The binding site on this target, a predicted transcriptional regulator from Budvicia aquatica, mixes aromatic and aliphatic side chains with lysines, arginines and glutamates. A binder has to cover the nonpolar surface while compensating any charged group that it takes out of water. The binder here is a 113-residue nanobody, and both chains are numbered sequentially, not by an antibody convention. All structures, and the effect of every mutation, are computed rather than measured.

Target sequence: MVRCYLSRMMGERKLKIADVSRATKLPRSTITMLYKETAAQVDFSVVEKLCHYFECHIGDLFEYQRTPSHEQWIREKGRKVTKKLGYWTMHGD

Starting nanobody: DVQLQASGGGSVQAGGSLRLSCVASQNISEIDTLGWYRQVPGSQRERVALILGELITYAGSVEGRFTISRDNAKNSIYLQMNNLKPEDSAVYYCRAFDGDIYWGQGTQVTVSS

This is the structural model for those sequences.
């Protein structure tokens, strides 16, 4: 999943949603959805304004995290595929 | 567009004081984020002092010595620099952010020991 760290960055600086909205000229609803991590999408222009405001890189705001369940599923799928083709992969191909 | 004109730089001995001024071409009362930055040749521009709405922050190296302020009636931002040190020597820039970044031209501050 994609994590948004806006709430943490705001807390570190003692900023409220209204403060960020006012400074960036972005709608309060936009800031709220990012703060609560309920946004399904974000415009690049919004990301740019936030990076300007916080003087940070996009990677400071967003991170792709593989959940333990997601990583376990990929690992298990890999093992199931390997088991079906096991003599090929076990022989070091 | 916000045009910014910085002034008040100069040469001063260590322990002295200077006041930098930055005059905006437009009304700054609606601008929430205003600040001063400085740059030594060969280095990146660094934050010195910011007004973030009601909050004011300073770089650790200048805290207690520098004071940022604004006067909306004069469309101006100030940086009062007290107890200046040689390491404060730099070109100082004012900045406004209203969703877009606007820079003033620099003013040179030189502090001799």
């Amino acid at each position: 999943m994609v994590r948004c760290y806006l709430s943490r960055m705001m807390g570190e600086r003692k900023l409220k949603i209204a403060d960020v909205s006012r400074a960036t000229k972005l709608p309060r609803s936009t800031i709220t959805m990012l703060y609560k991590e309920t946004a399904a999408q974000v415009d690049f222009s919004v990301v740019e304004k936030l990076c300007h405001y916080f003087e940070c890189h996009i990677g400071d705001l967003f991170e792709y995290q593989r959940t333990p369940s997601h990583e376990q599923w990929i690992r298990e799928k890999g093992r199931k595929v390997t088991k079906k083709l096991g003599y090929w992969t076990m022989h070091g191909d | 567009d916000v045009q910014l004109q910085a002034s008040g730089g100069g040469s001063v001995q260590a322990g002295g004081s200077l006041r930098l001024s930055c005059v905006a071409s437009q009304n700054i009362s609606e601008i929430d984020t205003l600040g001063w930055y400085r740059q030594v040749p060969g280095s990146q521009r660094e934050r010195v002092a910011l007004i973030l709405g009601e909050l004011i922050t300073y770089a650790g190296s200048v805290e207690g010595r520098f004071t940022i302020s604004r006067d909306n009636a004069k469309n101006s931002i100030y940086l009062q620099m007290n107890n200046l040190k040689p390491e404060d020597s730099a070109v100082y820039y004012c900045r406004a952010f209203d969703g877009d970044i606007y820079w003033g031209q620099g003013t040179q501050v030189t502090v001799s020991s």

## Mutant 1: Asp32→Glu

Weaker binding to the target is computed for Asp32→Glu than for the starting design, the initial running best. The mutation lengthens a side chain in the binder's CDR1 loop by one methylene and keeps its charge. Neither design has a reliable position on the target, so contacts cannot explain the loss.

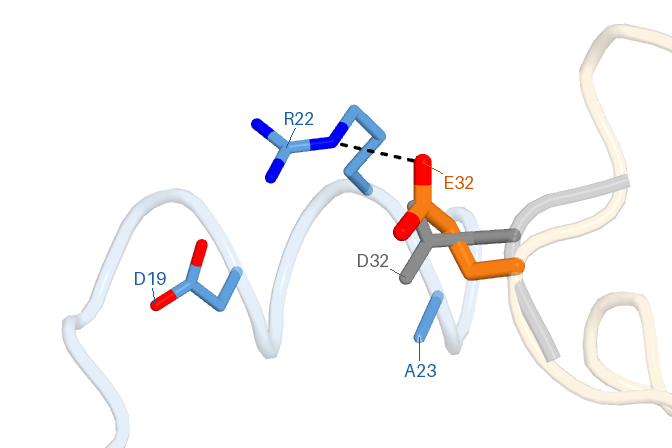
Asp32→Glu near target Asp19, Arg22 and Ala23, with the old side chain in gray, the new one in orange and target residues in blue. Throughout, dashed lines are the polar contacts of just the one model drawn; some don't hold up in repeat predictions, and the text doesn't count them.

## Mutant 2: Thr33→Ile

When Thr33→Ile is introduced into the running best, predicted binding is weakened. Isoleucine keeps the β-branch of this CDR1 residue but gives up its hydroxyl. Whether that matters is unclear, because the docking is uncertain with either residue.

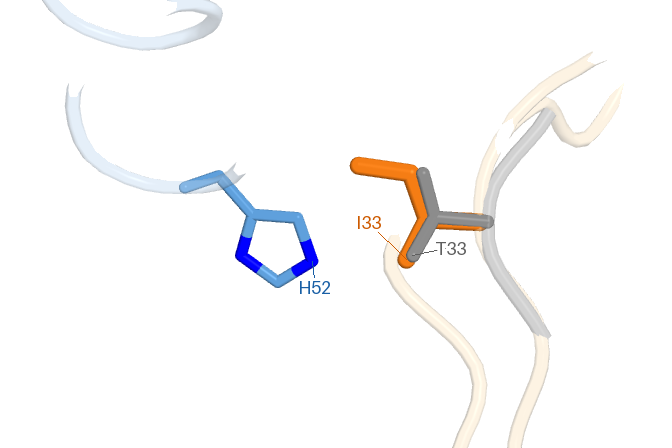
Thr33→Ile near target His52, with the old binder laid onto the new pose.

## Mutant 3: Phe97→Gln

Phe97→Gln is flagged as a predicted loss of affinity. A flexible, polar amide replaces an aromatic ring in the binder's CDR3, and the complex remains too poorly defined to assign contacts.

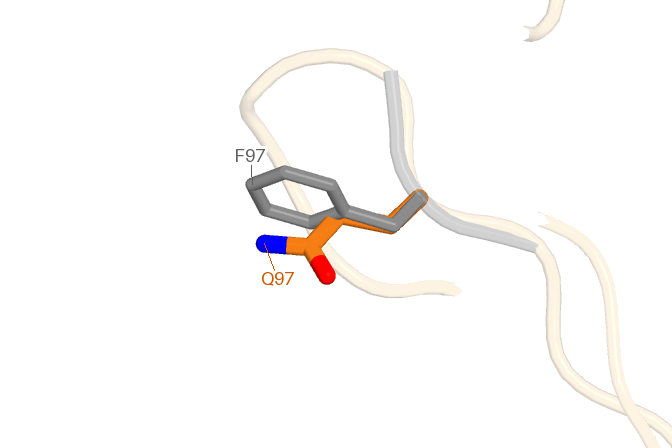
Phe97→Gln, with the old binder laid onto the new pose and no target residue close enough to draw.

## Mutant 4: Phe97→Ser

Versus the running best, the Phe97→Ser mutant is expected to be the weaker binder. Serine removes most of the bulk and nonpolar surface at this CDR3 position. No dependable binding mode emerges to account for the result.

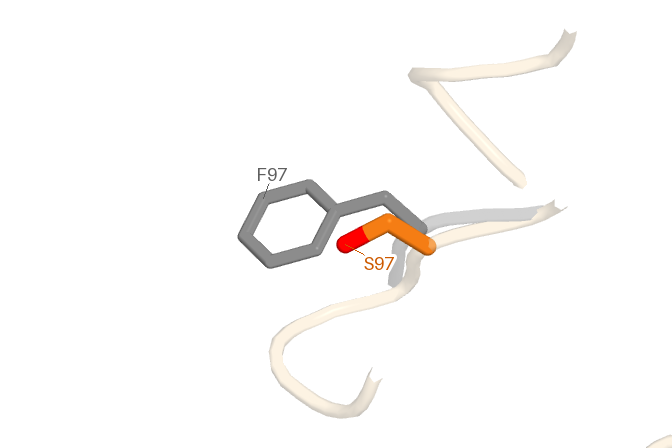
Phe97→Ser, with the old binder superposed on the new pose and no target residue within drawing range.

## Mutant 5: Phe97→Trp

Applied to this binder, Phe97→Trp is predicted to be detrimental to binding. The placement is still unresolved. Since a larger aromatic residue loses ground just as the polar ones do, aromatic character alone seems insufficient, and Phe97 is retained.

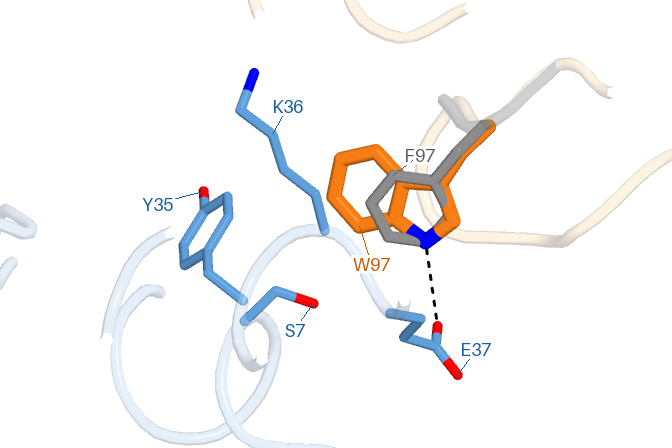
Phe97→Trp near target Ser7, Tyr35, Lys36 and Glu37, with the old binder laid onto the new pose.

## Mutant 6: Gly99→Pro

For Gly99→Pro, the computed result is weaker binding. Proline restricts the backbone and removes its amide hydrogen, which may not suit CDR3, but neither model is reliable enough to confirm this.

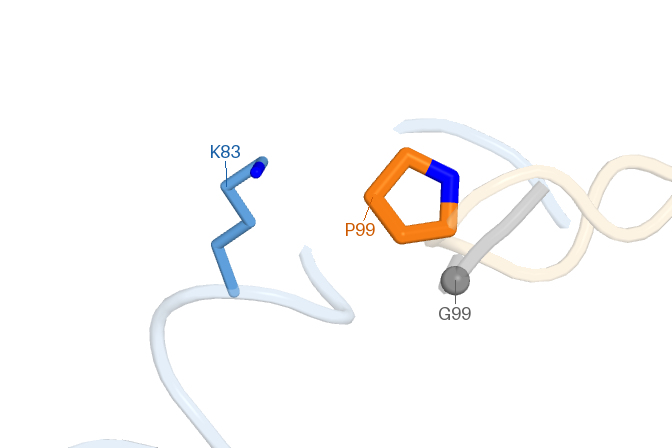
Gly99→Pro near target Lys83, with the old binder superposed on the new pose.

## Mutant 7: Glu30→Asp

Introducing Glu30→Asp into the running best leaves predicted binding essentially unchanged. This CDR1 side chain becomes shorter and stays acidic. The binder still has no settled position, and the mutation is not carried forward.

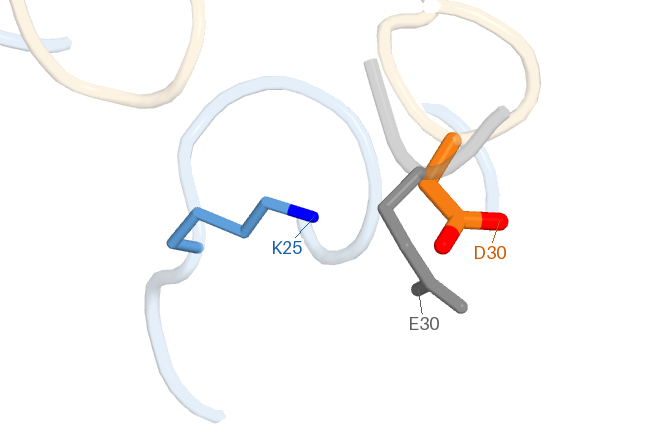
Glu30→Asp beside target Lys25.

## Mutant 8: Asp100→Thr

The prediction flags Asp100→Thr as an affinity loss. The mutation exchanges a negative charge in CDR3 for a neutral, branched side chain, with no trustworthy contacts before or after.

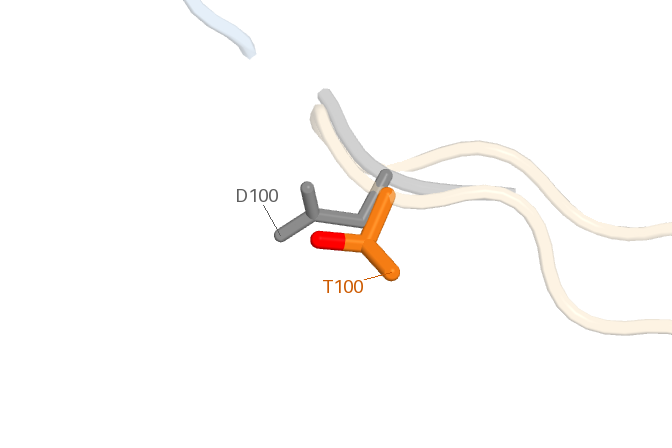
Asp100→Thr, with the old binder laid onto the new pose and no target residue near enough to show.

## Mutant 9: Asp100→Met

Against the running best, the Asp100→Met mutant is modelled as the weaker binder. Both methionine and threonine remove the carboxylate, so aspartate may be useful here, although the uncertain docking leaves its role unknown.

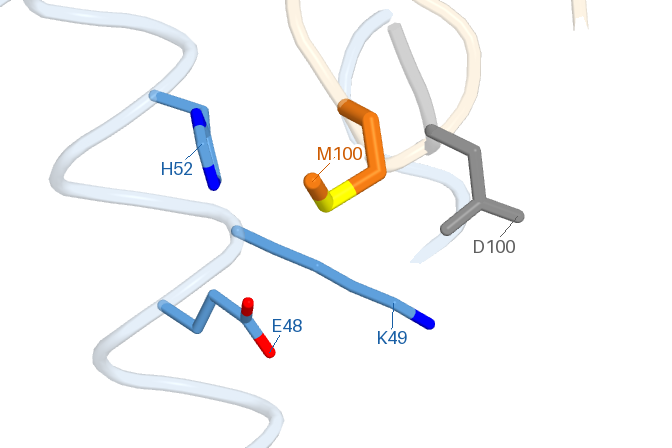
Asp100→Met near target Glu48, Lys49 and His52.

## Mutant 10: Gly99→Glu

In this binder, Gly99→Glu is predicted to harm binding. Together with the proline result, this suggests that CDR3 benefits from glycine's small size or flexibility, though no reliable contacts support the inference. The starting design remains the running best.

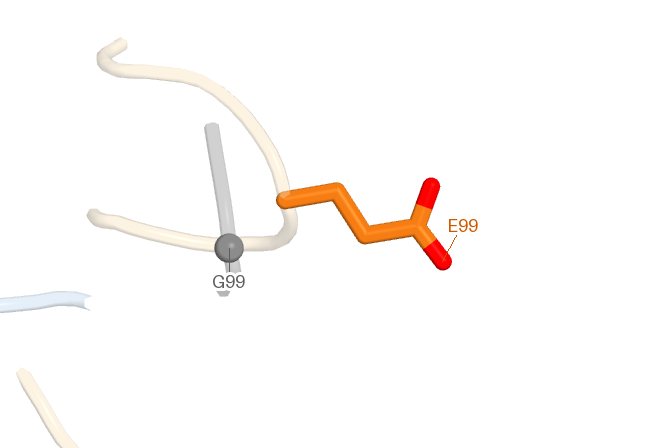
Gly99→Glu, with the old binder superposed on the new pose and no target residue close enough to draw.

## Mutant 11: Asp32→Thr

Tighter binding to the target is computed for Asp32→Thr. Where the aspartate design has no clear placement, the mutant adopts a defined one: binder Thr32 rests against target Leu15 and Tyr53 and hydrogen-bonds to that tyrosine.

Threonine offers a methyl group for nonpolar contact and a hydroxyl for the hydrogen bond. A carboxylate, whether from aspartate or glutamate, is probably too costly to dehydrate against this patch. The mutant becomes the running best.

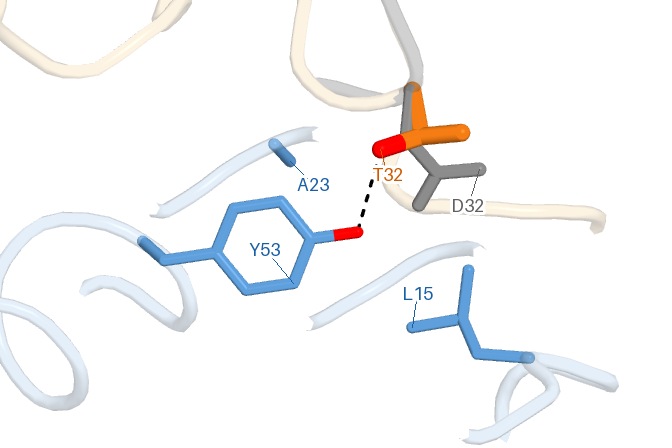
Asp32→Thr near target Leu15, Ala23 and Tyr53, with the old binder laid onto the new pose.

## Mutant 12: Leu52→Ile

When Leu52→Ile is introduced into the running best, predicted binding improves. In CDR2, binder Leu52 touches target Arg13, Leu15, Tyr53 and Phe54, and isoleucine keeps all of these except Leu15. Elsewhere, binder Thr33 gains a hydrogen bond to the backbone of target Tyr53, while binder Arg47 loses its salt bridge to target Glu55.

The benefit may therefore come from the way the β-branched isomer seats the neighbouring residues, since its own contacts do not expand. Ile52 is carried forward with Thr32.

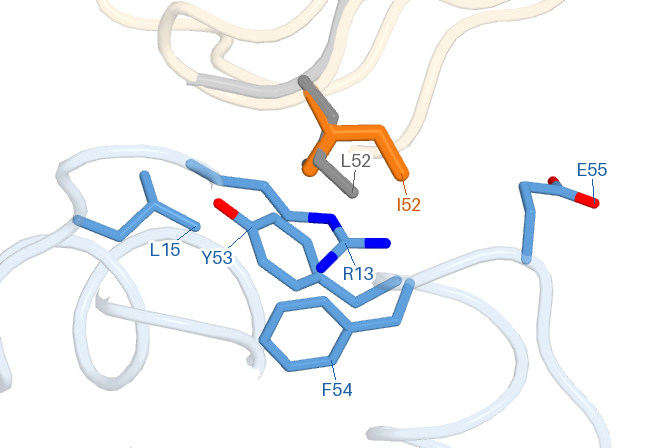
Leu52→Ile among target Arg13, Leu15, Tyr53, Phe54 and Glu55.

## Mutant 13: Leu50→Asn

Leu50→Asn is flagged as a predicted gain in affinity. Binder Leu50, in CDR2, lies against target Glu55 but offers its carboxylate no polar partner. Asparagine keeps the contact and adds a hydrogen bond, and the binder's framework residue Tyr37 now also packs against that glutamate.

An amide donor plausibly suits this charged neighbour better than a hydrocarbon does. Asn50 joins Thr32 and Ile52 in the running best.

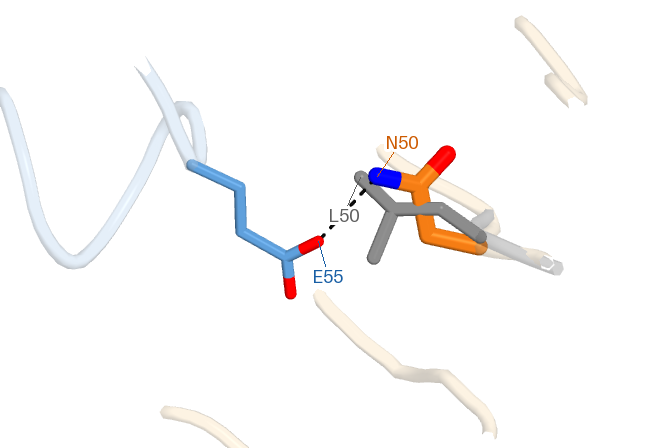
Leu50→Asn beside target Glu55.

## Mutant 14: Thr32→Asp

Versus the running best, the Thr32→Asp mutant is predicted to be a far weaker binder. The reversion removes the threonine that packs against target Leu15 and Tyr53 and hydrogen-bonds to the latter, and the complex loses its defined arrangement. Binder Ile52 and Asn50 apparently cannot compensate, so Thr32 stays.

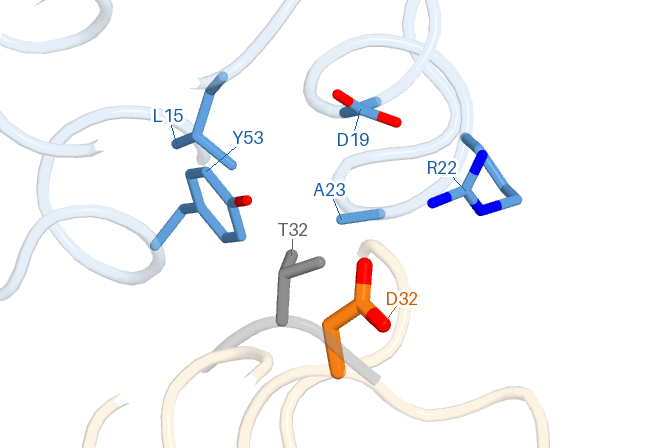
Thr32→Asp near target Leu15, Asp19, Arg22, Ala23 and Tyr53.

## Mutant 15: Thr32→Tyr

Applied to the running best, Thr32→Tyr is predicted to be severely detrimental to binding. Threonine's fit against target Leu15 and Tyr53 again gives way to an uncertain placement. Tyrosine is also neutral and carries a hydroxyl, but on a large ring, which suggests that the position requires compactness as well as the absence of charge. The mutation is discarded.

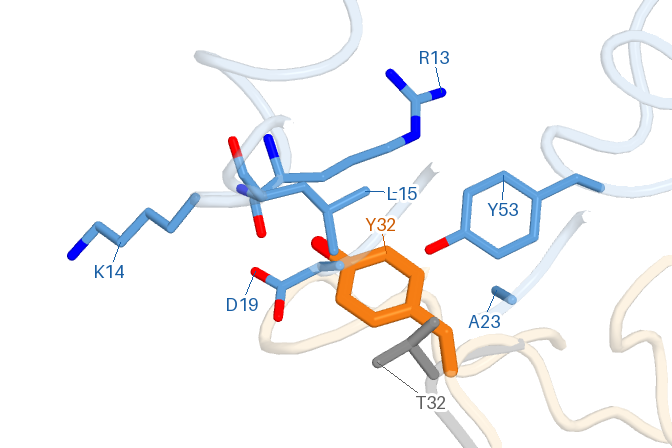
Thr32→Tyr near target Arg13, Lys14, Leu15, Asp19, Ala23 and Tyr53, with the mutant laid onto the earlier design's pose.

## Mutant 16: Leu55→Asp

For Leu55→Asp, the computation gives weaker binding. Both residues at this CDR2 position lie against target Arg13, but aspartate forms no salt bridge with it, and binder Tyr37 loses its hydrogen bond to target Glu55.

Leucine may be the better match for the aliphatic stretch of the arginine, and it is retained. Placing an acid beside a basic residue does not guarantee an ion pair.

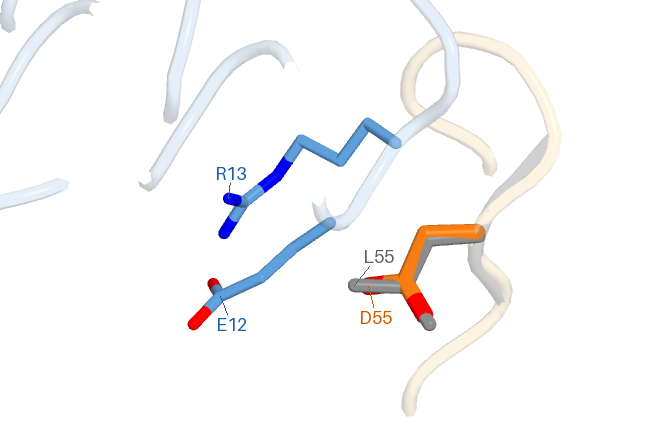
Leu55→Asp beside target Glu12 and Arg13.

## Mutant 17: Arg95→Lys

With Arg95→Lys in the running best, predicted binding is essentially unchanged. Binder Arg95, in CDR3, packs against target Glu55, forms a salt bridge with it and hydrogen-bonds to the backbone of target His52. Lysine keeps only the salt bridge, while binder Phe97 gains contact with target Lys49.

The positive charge may be the main requirement, or the new contact may offset those lost. Arg95 is kept.

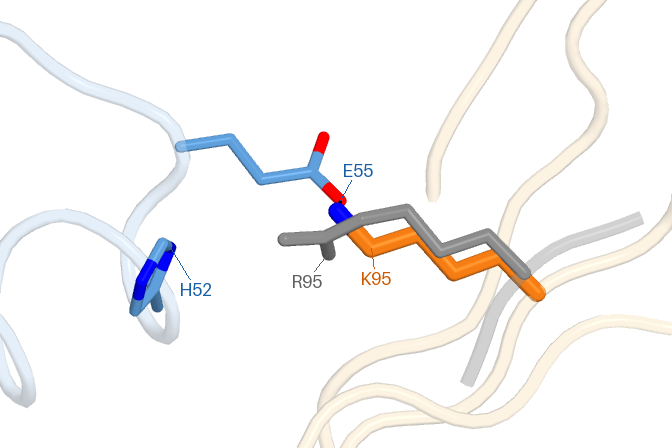
Arg95→Lys beside target His52 and Glu55.

## The resulting design

The overall best design is Asp32→Thr/Leu50→Asn/Leu52→Ile. It has a confidently modelled interface and is predicted to bind far better than the starting nanobody.

Final sequence: DVQLQASGGGSVQAGGSLRLSCVASQNISEITTLGWYRQVPGSQRERVANIIGELITYAGSVEGRFTISRDNAKNSIYLQMNNLKPEDSAVYYCRAFDGDIYWGQGTQVTVSS

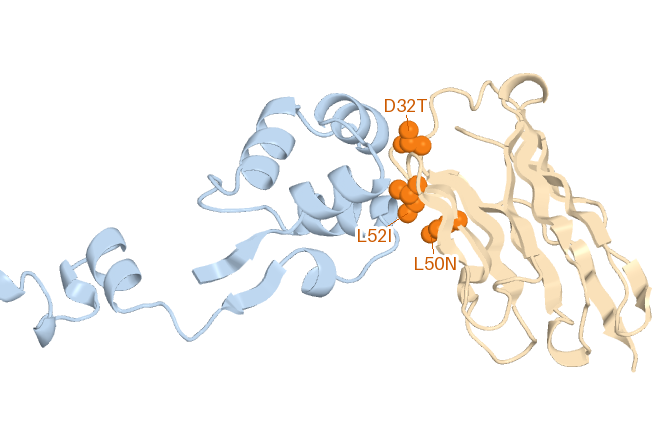
The whole final complex, with the target in pale blue, the binder in pale orange and the side chains that differ from the start as orange spheres.

## What the predictions favor

The modelled interface centres on target Tyr53 and Glu55. At the patch formed by target Leu15 and Tyr53, the predictions favor a small, neutral side chain that can both pack and hydrogen-bond, as binder Thr32 does. Alongside it they favor a β-branched hydrophobic residue, binder Ile52, against target Arg13, Tyr53 and Phe54, with binder Thr33 bonding to the target backbone. Target Glu55 is best served by hydrogen-bond donors, binder Asn50 and Tyr37, and by a positive charge at binder position 95, where arginine and lysine fare alike.

Around this centre, binder Phe97 covers target Ala23, Thr24, His52 and Tyr53, and the backbone of binder Gly99 hydrogen-bonds to target Ala23 and Lys49. Binder Glu30, Glu54 and Asp98 pair with target Arg22, Lys14 and Lys25, respectively. The evidence for these preferences is weaker, because none of these positions is varied once the pose is defined.

The predictions argue against an acidic or bulky residue at binder position 32, leucine in place of the donor at position 50, and aspartate in place of the leucine at position 55. More tentatively, they favor leaving binder Thr33, Phe97, Gly99 and Asp100 as they are.